The target is a Pseudomonas CobQ/CobB/MinD/ParA nucleotide-binding domain protein, possibly just one domain of it: MKQVSKSVFNRKSIIIHNDKGGVGKSTVTINLTEAIRRATGLEDYLVVDTDPQETVNDYYDERDELGLDTPEYIARKSAILSYVQKVAHKHSFIMFDTQGADGSSSREIMTFADYMIVPVNTSGIVVNKLESLLDKVALAKANNPNMTVFIVFNMVAKSCKSLLKTYRKGVQEILDNLLAKYETNSVEAKIHICESYISHKPALYDEMVKGRNIFELAEGKSLDPRLEYEALLAEISEIVSLEMEVAA

The starting binder is a nanobody, numbered sequentially along its chain: QVQLVESGGGLVQAGGSLRLSCAASGAKIGLPFMTWFRQAPGKEREFVAAVSWSGEYKTYLPSVKGRFTISRDNAKNTVYLQMSSLKPEDTAVYYCGGARSGYLGLSGNPDYWGQGTQVTVSS

Folding the sequences together gives this model.
Amino acid sequence: MKQVSKSVFNRKSIIIHNDKGGVGKSTVTINLTEAIRRATGLEDYLVVDTDPQETVNDYYDERDELGLDTPEYIARKSAILSYVQKVAHKHSFIMFDTQGADGSSSREIMTFADYMIVPVNTSGIVVNKLESLLDKVALAKANNPNMTVFIVFNMVAKSCKSLLKTYRKGVQEILDNLLAKYETNSVEAKIHICESYISHKPALYDEMVKGRNIFELAEGKSLDPRLEYEALLAEISEIVSLEMEVAA
Amino acid sequence: QVQLVESGGGLVQAGGSLRLSCAASGAKIGLPFMTWFRQAPGKEREFVAAVSWSGEYKTYLPSVKGRFTISRDNAKNTVYLQMSSLKPEDTAVYYCGGARSGYLGLSGNPDYWGQGTQVTVSS
């Protein structure tokens, strides 16, 4: 059993970001947050929904109305820097869900976030759109050099699983070209294209609107969705732990 | 090891100005947010200002907003606090703080602290 070090996530901030809709950001926000709690036992965390649609906030409202264990959560769209400065010491970690390329809140969060998770899907890979996304990632790294970035394939159809190695190479090539203009590379910039991925399972994930997460919905069913999030978390933890050892 | 050294404190009359400096050394990876705190005798340490790596993103204690300006020069690994329109209640030891985590540096619970520099504002 792979272990996830508490120190990787304790006193850290995490942003889930992609400027493109339909990549499953809210689902990743909710389930990765639960994966961290389950693996580390950190309980005093905060979830901040900065998306105008408030999908993550509405999920936790429903969960709270059902009397289920619910973290502290808030919808907040402005003044993020001053808010975090005021409250961060109270929380074991903070998870941010963001929306849209032009969100001032997401730009503020990127200046201080420890980790950025960038979910991408395989059906929306168009060269110029991917270049636009990766250029924004590279710019965010220029404003926060210690941030570790994880690019994660999400909503991966069964038919696309054999192509993931090719997709990763394509993403890496575009990333390398973009980073060259900042006189760096993906290793030095701490930008990782994850081996772990999240499968496309719309029937299962659509049930999340009823206030359940994948760990609750998968009970007594296929373990694939739970194992995928656990593998992603383990991959993040391993990469960050090695970075912490080198920095020490 | 990261080390932070503050300078520029002193005695100044109310309405006057001072510029504090914080020189950072020993970090190969930069400090994403740098923060100034202050502590008056008998009081808890309080946040004053923070600045992002690029210098573009700043946040201030409301009571100093408009009077204090934080800035940084990454080529010199130095952070500044320009204080103007000083008041007796600004009297405190001023501390510079930073962390390899931008979150911790912003939050005011940094890994590294300087020794502090005294600012005294006389009426």
């Amino acid at each position: 059993m792979k272990q996830v070090s508490k120190s990787v996530f304790n006193r850290k901030s995490i942003i889930i970001h992609n400027d493109k809709g339909g990549v499953g950001k809210s689902t990743v926000t909710i389930n990765l947050t639960e994966a961290i709690r389950r693996a580390t036992g950190l309980e005093d965390y905060l979830v901040v929904d900065t998306d105008p649609q408030e999908t993550v906030n509405d999920y936790y409202d429903e969960r709270d109305e059902l009397g289920l264990d619910t973290p502290e959560y808030i919808a907040r769209k402005s003044a993020i820097l001053s808010y975090v400065q005021k409250v961060a010491h109270k929380h074991s970690f903070i998870m941010f869900d963001t929306q849209g390329a032009d969100g001032s809140s997401s730009r503020e969060i990127m200046t201080f976030a420890d980790y950025m998770i960038v979910p991408v899907n395989t059906s929306g890979i168009v060269v110029n759109k991917l270049e636009s996304l990766l250029d924004k990632v590279a710019l965010a790294k220029a404003n926060n050099p210690n941030m570790t970035v994880f690019i994660v394939f999400n909503m991966v159809a069964k038919s696309c699983k054999s192509l993931l190695k090719t997709y990763r190479k394509g993403v890496q090539e575009i990333l390398d070209n973009l980073l060259a203009k900042y006189e760096t590379n993906s290793v030095e910039a701490k930008i990782h294209i994850c081996e772990s991925y999240i499968s496309h399972k719309p029937a299962l994930y659509d049930e999340m609107v009823k206030g359940r997460n994948i760990f609750e919905l998968a009970e007594g069913k296929s373990l694939d969705p739970r194992l995928e999030y656990e593998a992603l978390l383990a991959e993040i933890s391993e990469i960050v732990s090695l970075e912490m050892e080198v920095a020490a | 090891q990261v080390q932070l050294v503050e300078s520029g404190g002193g005695l100044v009359q109310a309405g006057g100005s001072l510029r504090l400096s914080c020189a950072a050394s020993g970090a190969k990876i930069g400090l994403p947010f740098m923060t100034w705190f202050r502590q008056a005798p008998g009081k808890e340490r309080e946040f004053v200002a923070a600045v992002s790596w690029s210098g573009e993103y700043k946040t201030y204690l409301p009571s100093v907003k408009g009077r204090f300006t934080i800035s940084r020069d990454n080529a010199k690994n130095t952070v500044y606090l320009q204080m103007s329109s000083l008041k007796p209640e600004d009297t405190a030891v001023y501390y510079c703080g930073g962390a390899r985590s931008g979150y911790l540096g912003l939050s005011g619970n940094p890994d590294y602290w300087g020794q502090g520099t005294q600012v005294t504002v006389s009426s």

The target's site spans helical residues (Leu81 to His89, Arg107 to Phe112, Asn143), strand residues (Lys12, Ser13, Ile94) and loops (Arg11, Asp114, Asn144 to Asn146). Every structure here is predicted, and every verdict on binding is computed from those structures rather than measured. Mutations are always in the nanobody, and the residues they touch are the target's. Each variant is built on, and compared with, the baseline, the best design so far.

What do p.Gly30Pro, p.Ser52Thr, p.Trp53Phe and p.Ser107Ala do together? Gly30's backbone hydrogen-bonds to Asn146, Ser52 grazes Thr111, Trp53 lies against Asn143 and Pro145, and Ser107 brushes Gln85 and Ala88.

The variant is a better predicted binder and becomes the baseline. Thr52 settles against Thr111 and Ala107 against Ala88, while Phe53 keeps the tryptophan's partners. Snugger nonpolar contact may outweigh the hydrogen bond lost at position 30, though no single mutation can be credited.

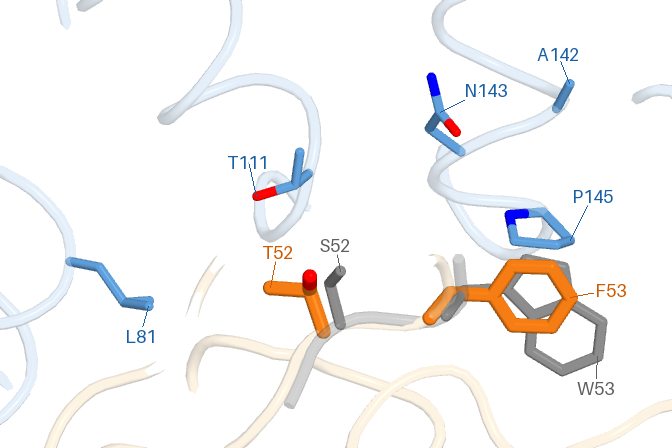
The p.Trp53Phe and p.Ser52Thr mutations near Thr111, Asn143 and Pro145, with old side chains gray, new ones orange and target residues blue. These views use one predicted model apiece and draw its polar contacts as dashes; the text follows the consensus of the predictions, so the two can differ.

How about p.Pro32Val, p.Phe53Lys, p.Thr59Asn and p.Ala107Leu? Pro32 rests on Asn146, Phe53 on Asn143 and Pro145, Thr59 on Leu81, Ser82 and Gln85, and Ala107 on Ala88.

This is a much poorer predicted binder. Val32 shifts to Asn144, Leu107 reaches Arg11 and His89, and Lys53 and Asn59 hydrogen-bond to Ala142's backbone and Gln85, respectively. Both Asn59 and the binder's Leu106 lose Leu81, suggesting that polar bonds do not repay the lost packing.

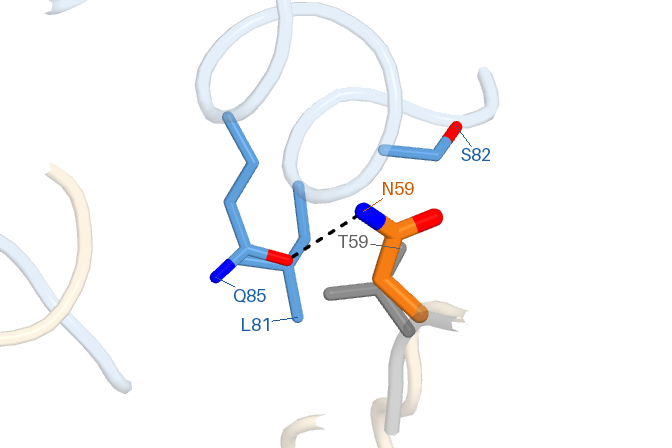
The p.Thr59Asn mutation beside Leu81, Ser82 and Gln85.

What follows from p.Tyr103Phe with p.Leu104Asn? Tyr103 sits among Arg11, Lys12, Ser13, Ala88 and Ile94, hydrogen-bonding to the backbones of Ala88 and His91, while Leu104 leans on Arg11.

The pair makes a better predicted binder, and both are carried forward. Phe103 gives up those hydrogen bonds but keeps the packing and adds Phe93, while Asn104 only skims Arg11. The pocket may prefer a ring without a hydroxyl, or position 104 a polar side chain.

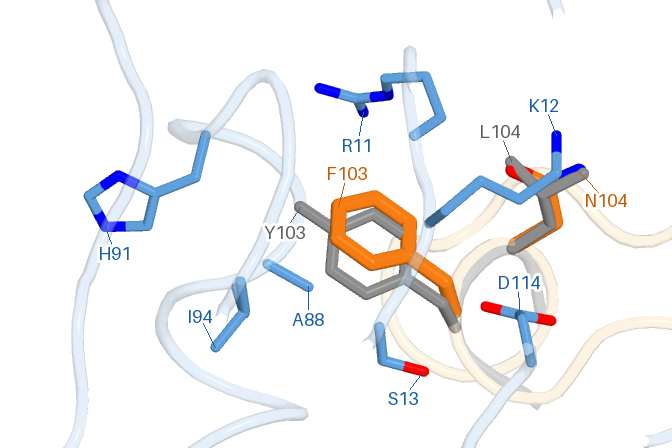
The p.Tyr103Phe and p.Leu104Asn mutations near Arg11, Ala88, His91 and Ile94.

What happens with p.Pro32Asp and p.Thr59Gly, where Pro32 touches Asn146 and Thr59 covers Leu81, Ser82 and Gln85?

A much poorer predicted binder results. Asp32 gains a hydrogen bond to Asn146, but Gly59 hardly reaches Leu81. Removing threonine's packing and proline's rigidity could both be costly.

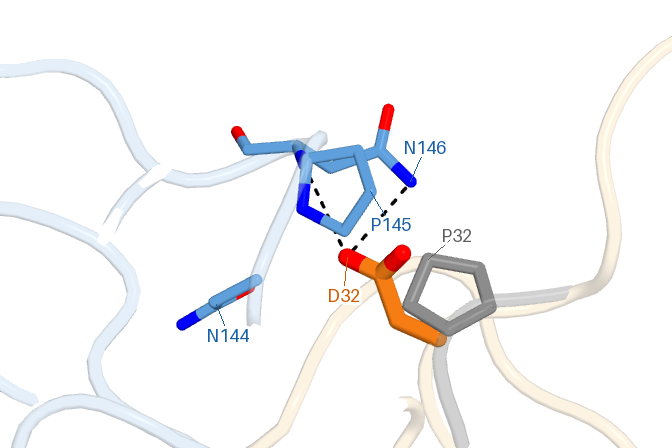
The p.Pro32Asp mutation beside Asn144, Pro145 and Asn146.

How does the design take p.Phe53Tyr, p.Arg100Leu, p.Leu106Ile and p.Asn109Tyr? Phe53 meets Asn143 and Pro145, Arg100's backbone bonds to Asn146, Leu106 nestles among Leu81, Val84, Gln85 and Phe112, and Asn109 grazes Arg11.

It is a poorer predicted binder. Tyr109 now lies against Arg11, and the other new residues keep their predecessors' partners. The binder's Ser101 and Tyr57 lose hydrogen bonds to Asp114 and Arg107, but others form, so the contacts leave the cause unclear.

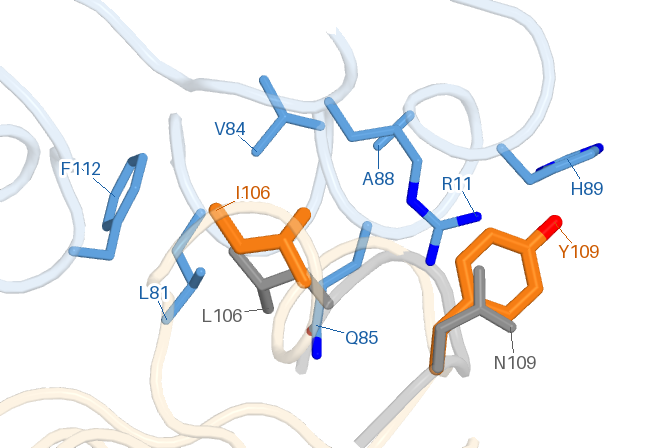
The p.Leu106Ile and p.Asn109Tyr mutations near Arg11, Leu81, Val84 and Phe112.

What about p.Tyr57His and p.Thr59Val? Tyr57 hydrogen-bonds to the target's Arg107 and lies on Glu108 and Thr111, while Thr59 contacts Leu81, Ser82 and Gln85.

Predicted binding is about level, and the baseline stays. Both replacements preserve the packing, although Arg107 loses its hydrogen bond and its salt bridge with the binder's Glu56. Valine is shaped like threonine, so shape may matter more than the hydroxyl at position 59.

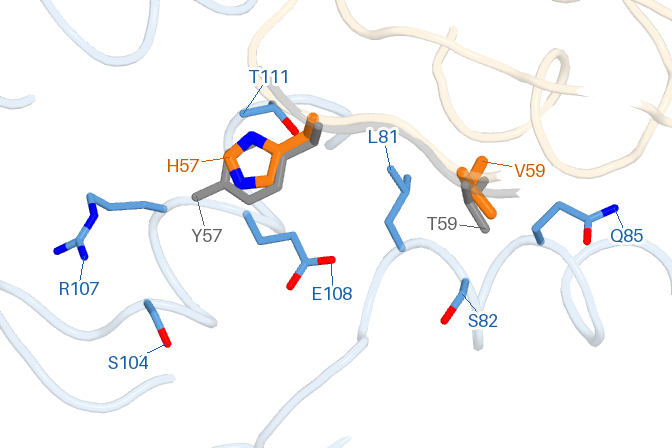
The p.Tyr57His and p.Thr59Val mutations near Leu81, Gln85, Arg107 and Thr111.

What comes of p.Phe53Trp with p.Leu106Ile, given that Phe53 rests on Asn143 and Pro145, and Leu106 on Leu81, Val84, Gln85 and Phe112?

The variant is a poorer predicted binder. Both positions keep their partners, so the contacts explain little. Isoleucine branches nearer the backbone and may fit this hydrophobic patch less well, but the larger ring could also be responsible.

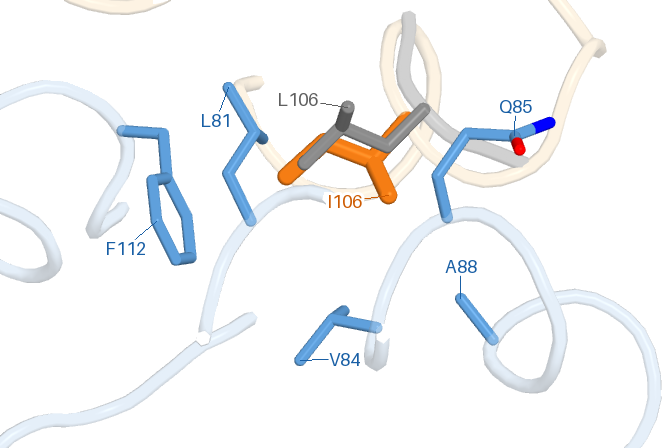
The p.Leu106Ile mutation among Leu81, Val84, Gln85 and Phe112.

And if p.Phe53Trp is paired with p.Phe103Trp? Phe53 contacts Asn143 and Pro145, and Phe103 occupies the pocket of Arg11, Lys12, Ser13, Ala88, Phe93 and Ile94.

This combination is a far poorer predicted binder. Trp53 keeps the same neighbors and Trp103 adds His91 and Ser92, but the binder's Ile29 and Ala107 lose Pro145 and His89. The drop exceeds that of the previous Trp53 variant, hinting that tryptophan crowds the pocket.

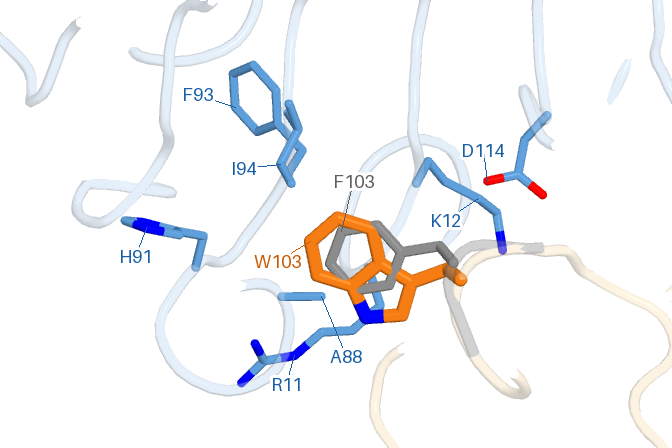
The p.Phe103Trp mutation among Arg11, Ala88, His91, Phe93 and Ile94.

How do p.Phe53Leu, p.Thr59Ser, p.Phe103Leu and p.Ala107Asn fare? The phenylalanines occupy the Pro145 surface and the Ile94 pocket, Thr59 spans Leu81, Ser82 and Gln85, and Ala107 touches Ala88 and His89.

They give a much poorer predicted binder. Ser59 retains only Ser82, while the others keep their partners. Threonine's methyl may be missed, and leucines may fill space less fully than flat rings.

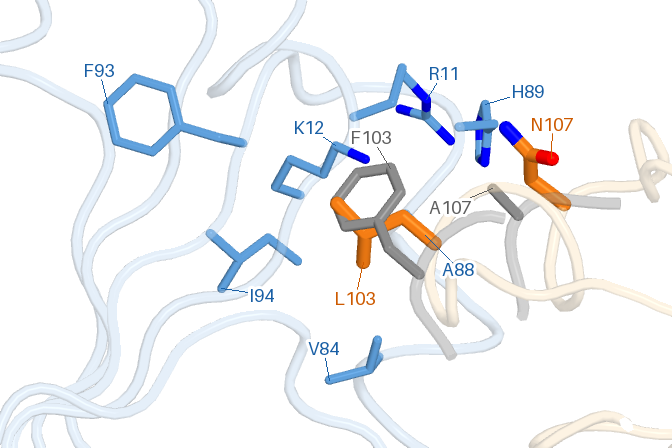
The p.Phe103Leu and p.Ala107Asn mutations near Ala88, His89, Phe93 and Ile94.

What is the effect of p.Thr59Val, p.Gly102Pro, p.Leu106Asn and p.Ala107Pro? Thr59 and Leu106 share Leu81 and Gln85, Gly102 skims Phe112 and Asp114, and Ala107 meets Ala88 and His89.

The result is a far poorer predicted binder, with no reliable placement on the target from which to read contacts. Val59 is tolerated in an earlier variant, so suspicion falls on prolines distorting CDR3 or asparagine facing a hydrophobic patch.

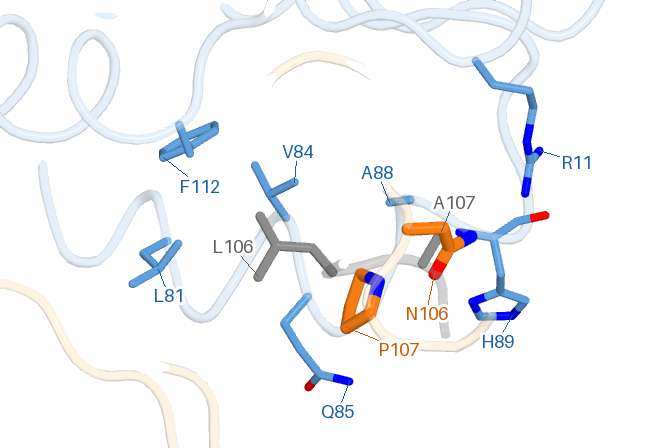
The p.Leu106Asn and p.Ala107Pro mutations, overlaid on the baseline's pose, near Leu81, Val84, Ala88 and Phe112.

Where do p.Tyr57Asp and p.Asn104His lead? Tyr57 engages the target's Arg107, Glu108 and Thr111, while Asn104 only brushes Arg11.

The variant is neither a better nor a poorer predicted binder, and is not kept. Asp57 forms a salt bridge with Arg107, and His104 hydrogen-bonds to Arg11's backbone. These gains may simply offset the loss of tyrosine's packing and of the bridge from the binder's Glu56.

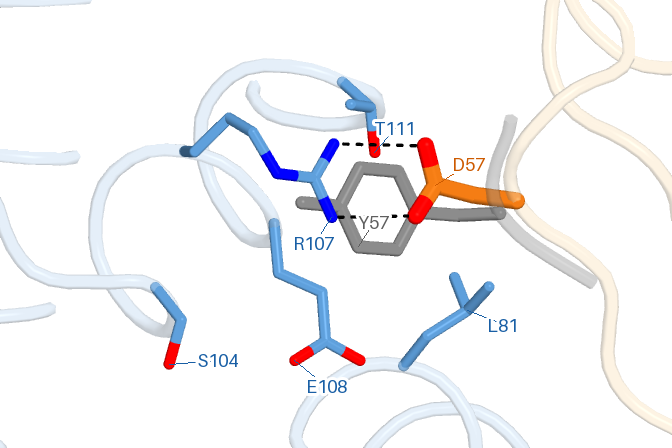
The p.Tyr57Asp mutation near the target's Arg107, Glu108 and Thr111.

What if p.Thr52Ser, p.Phe53Trp, p.Phe103Tyr and p.Ala107Ser restore their starting residues? Thr52 contacts Thr111, Phe53 rests on Asn143 and Pro145, Phe103 fills its pocket, and Ala107 touches Ala88 and His89.

This makes a much poorer predicted binder. Tyr103 regains its hydrogen bonds, but Ser52 hardly meets Thr111, Ser107 lacks the His89 contact, and the binder's Leu106 loses Val84. Close packing again seems worth more than added polar bonds.

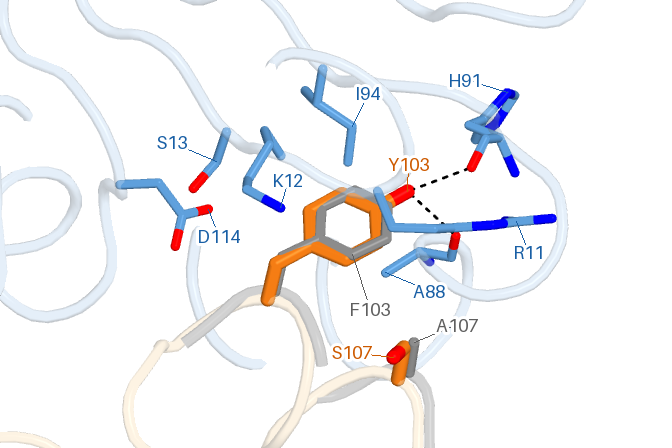
The p.Phe103Tyr and p.Ala107Ser mutations near Ala88, His91 and Ile94.

How do p.Phe53Tyr, p.Arg100Leu, p.Phe103Leu and p.Leu106Ile combine? Phe53 lies on Asn143 and Pro145, Arg100's backbone bonds to Asn146, Phe103 sits in the Ile94 pocket, and Leu106 covers the patch around Val84.

Together they yield a far poorer predicted binder. Tyr53 and Ile106 keep their partners, but Leu100 loses the hydrogen bond and Leu103 misses Ser13 and Phe93. The earlier variant sharing the other three mutations suffers less, which points toward leucine underfilling the pocket, though that variant also carries Tyr109.

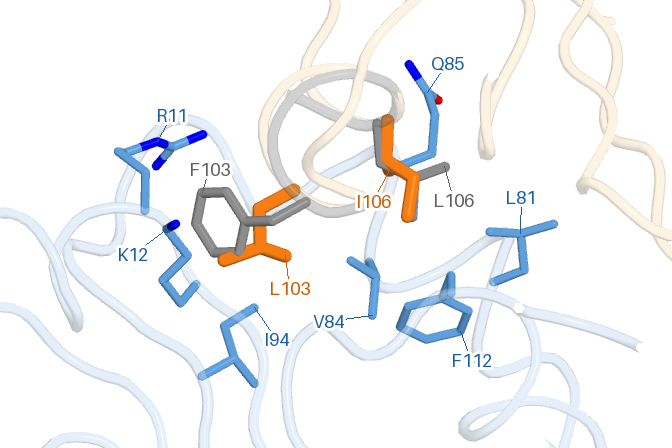
The p.Phe103Leu and p.Leu106Ile mutations near Lys12, Val84, Ile94 and Phe112.

What do p.Gly102Ser and p.Asn109Arg bring, when Gly102 just grazes Phe112 and Asp114, and Asn109 just grazes Arg11?

Predicted binding is essentially unchanged, so the baseline stands. Ser102 touches Phe112 and hydrogen-bonds to its backbone, but the binder's Leu106 loses that residue, and Arg109 puts positive charge against Arg11. Gains and penalties plausibly cancel.

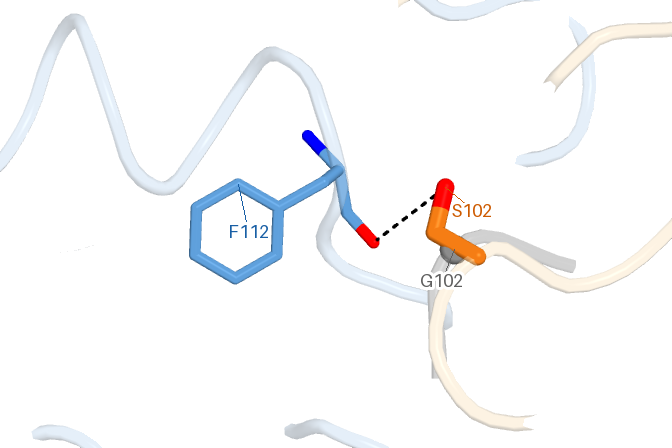
The p.Gly102Ser mutation beside Phe112.

What about p.Phe33Ile and p.Lys58Thr, where Phe33 leans on Leu81 and Lys58 scarcely reaches it?

This variant is a better predicted binder and becomes the baseline. Ile33 only brushes Phe112, and Thr58 only skims Leu81 and Ser82. Elsewhere, the binder's Thr52 gains Leu81, Thr59 hydrogen-bonds to Ser82, and Gly102's backbone bonds to Asp114. The benefit may be indirect, with smaller side chains letting neighbors settle closer.

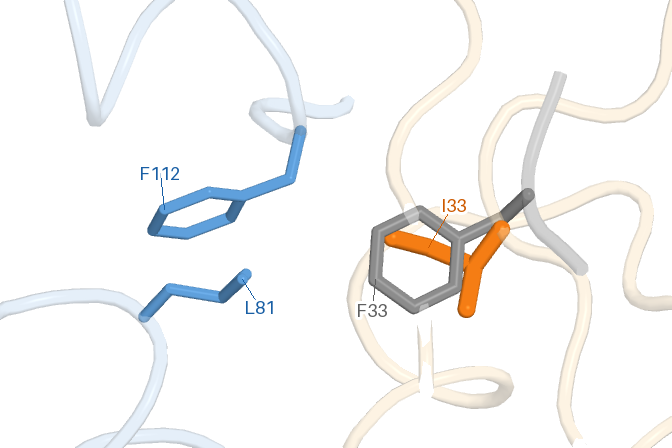
The p.Phe33Ile mutation near Leu81 and Phe112.

The best design overall carries p.Gly30Pro, p.Phe33Ile, p.Ser52Thr, p.Trp53Phe, p.Lys58Thr, p.Tyr103Phe, p.Leu104Asn and p.Ser107Ala. It has a confidently modelled interface and is a much better predicted binder than the start: QVQLVESGGGLVQAGGSLRLSCAASGAKIPLPIMTWFRQAPGKEREFVAAVTFSGEYTTYLPSVKGRFTISRDNAKNTVYLQMSSLKPEDTAVYYCGGARSGFNGLAGNPDYWGQGTQVTVSS

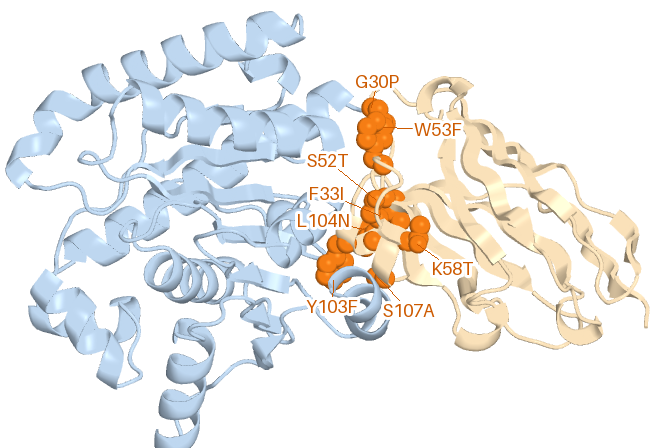
The final complex, with the target pale blue, the binder pale orange and side chains that differ from the start as orange spheres.

What, then, does this target want? The predictions favor closely fitted, mostly nonpolar side chains, although mutations tested in groups leave individual roles uncertain. In CDR3, that means phenylalanine at 103 in the pocket by Phe93 and Ile94, leucine at 106 against Leu81, Val84 and Phe112, and alanine at 107 against Ala88. In CDR2, it means phenylalanine at 53 on Pro145 and threonines at 52 and 59 around Leu81, with valine tolerated at 59. Pro32 rests on Asn146, and binder residues 100 to 103 supply hydrogen bonds, mostly from the backbone, to Asn146 and Asp114. The smaller Ile33 and Thr58 are favored as a pair, while positions 57 and 104 appear more permissive.

The predictions disfavor variants with larger rings or nonaromatic residues at 53, tryptophan, tyrosine or leucine at 103, isoleucine or asparagine at 106, unbranched-at-the-base replacements at 59 (glycine, serine or asparagine), or new prolines in CDR3. Above all, they discourage trading snug packing for an extra hydrogen bond.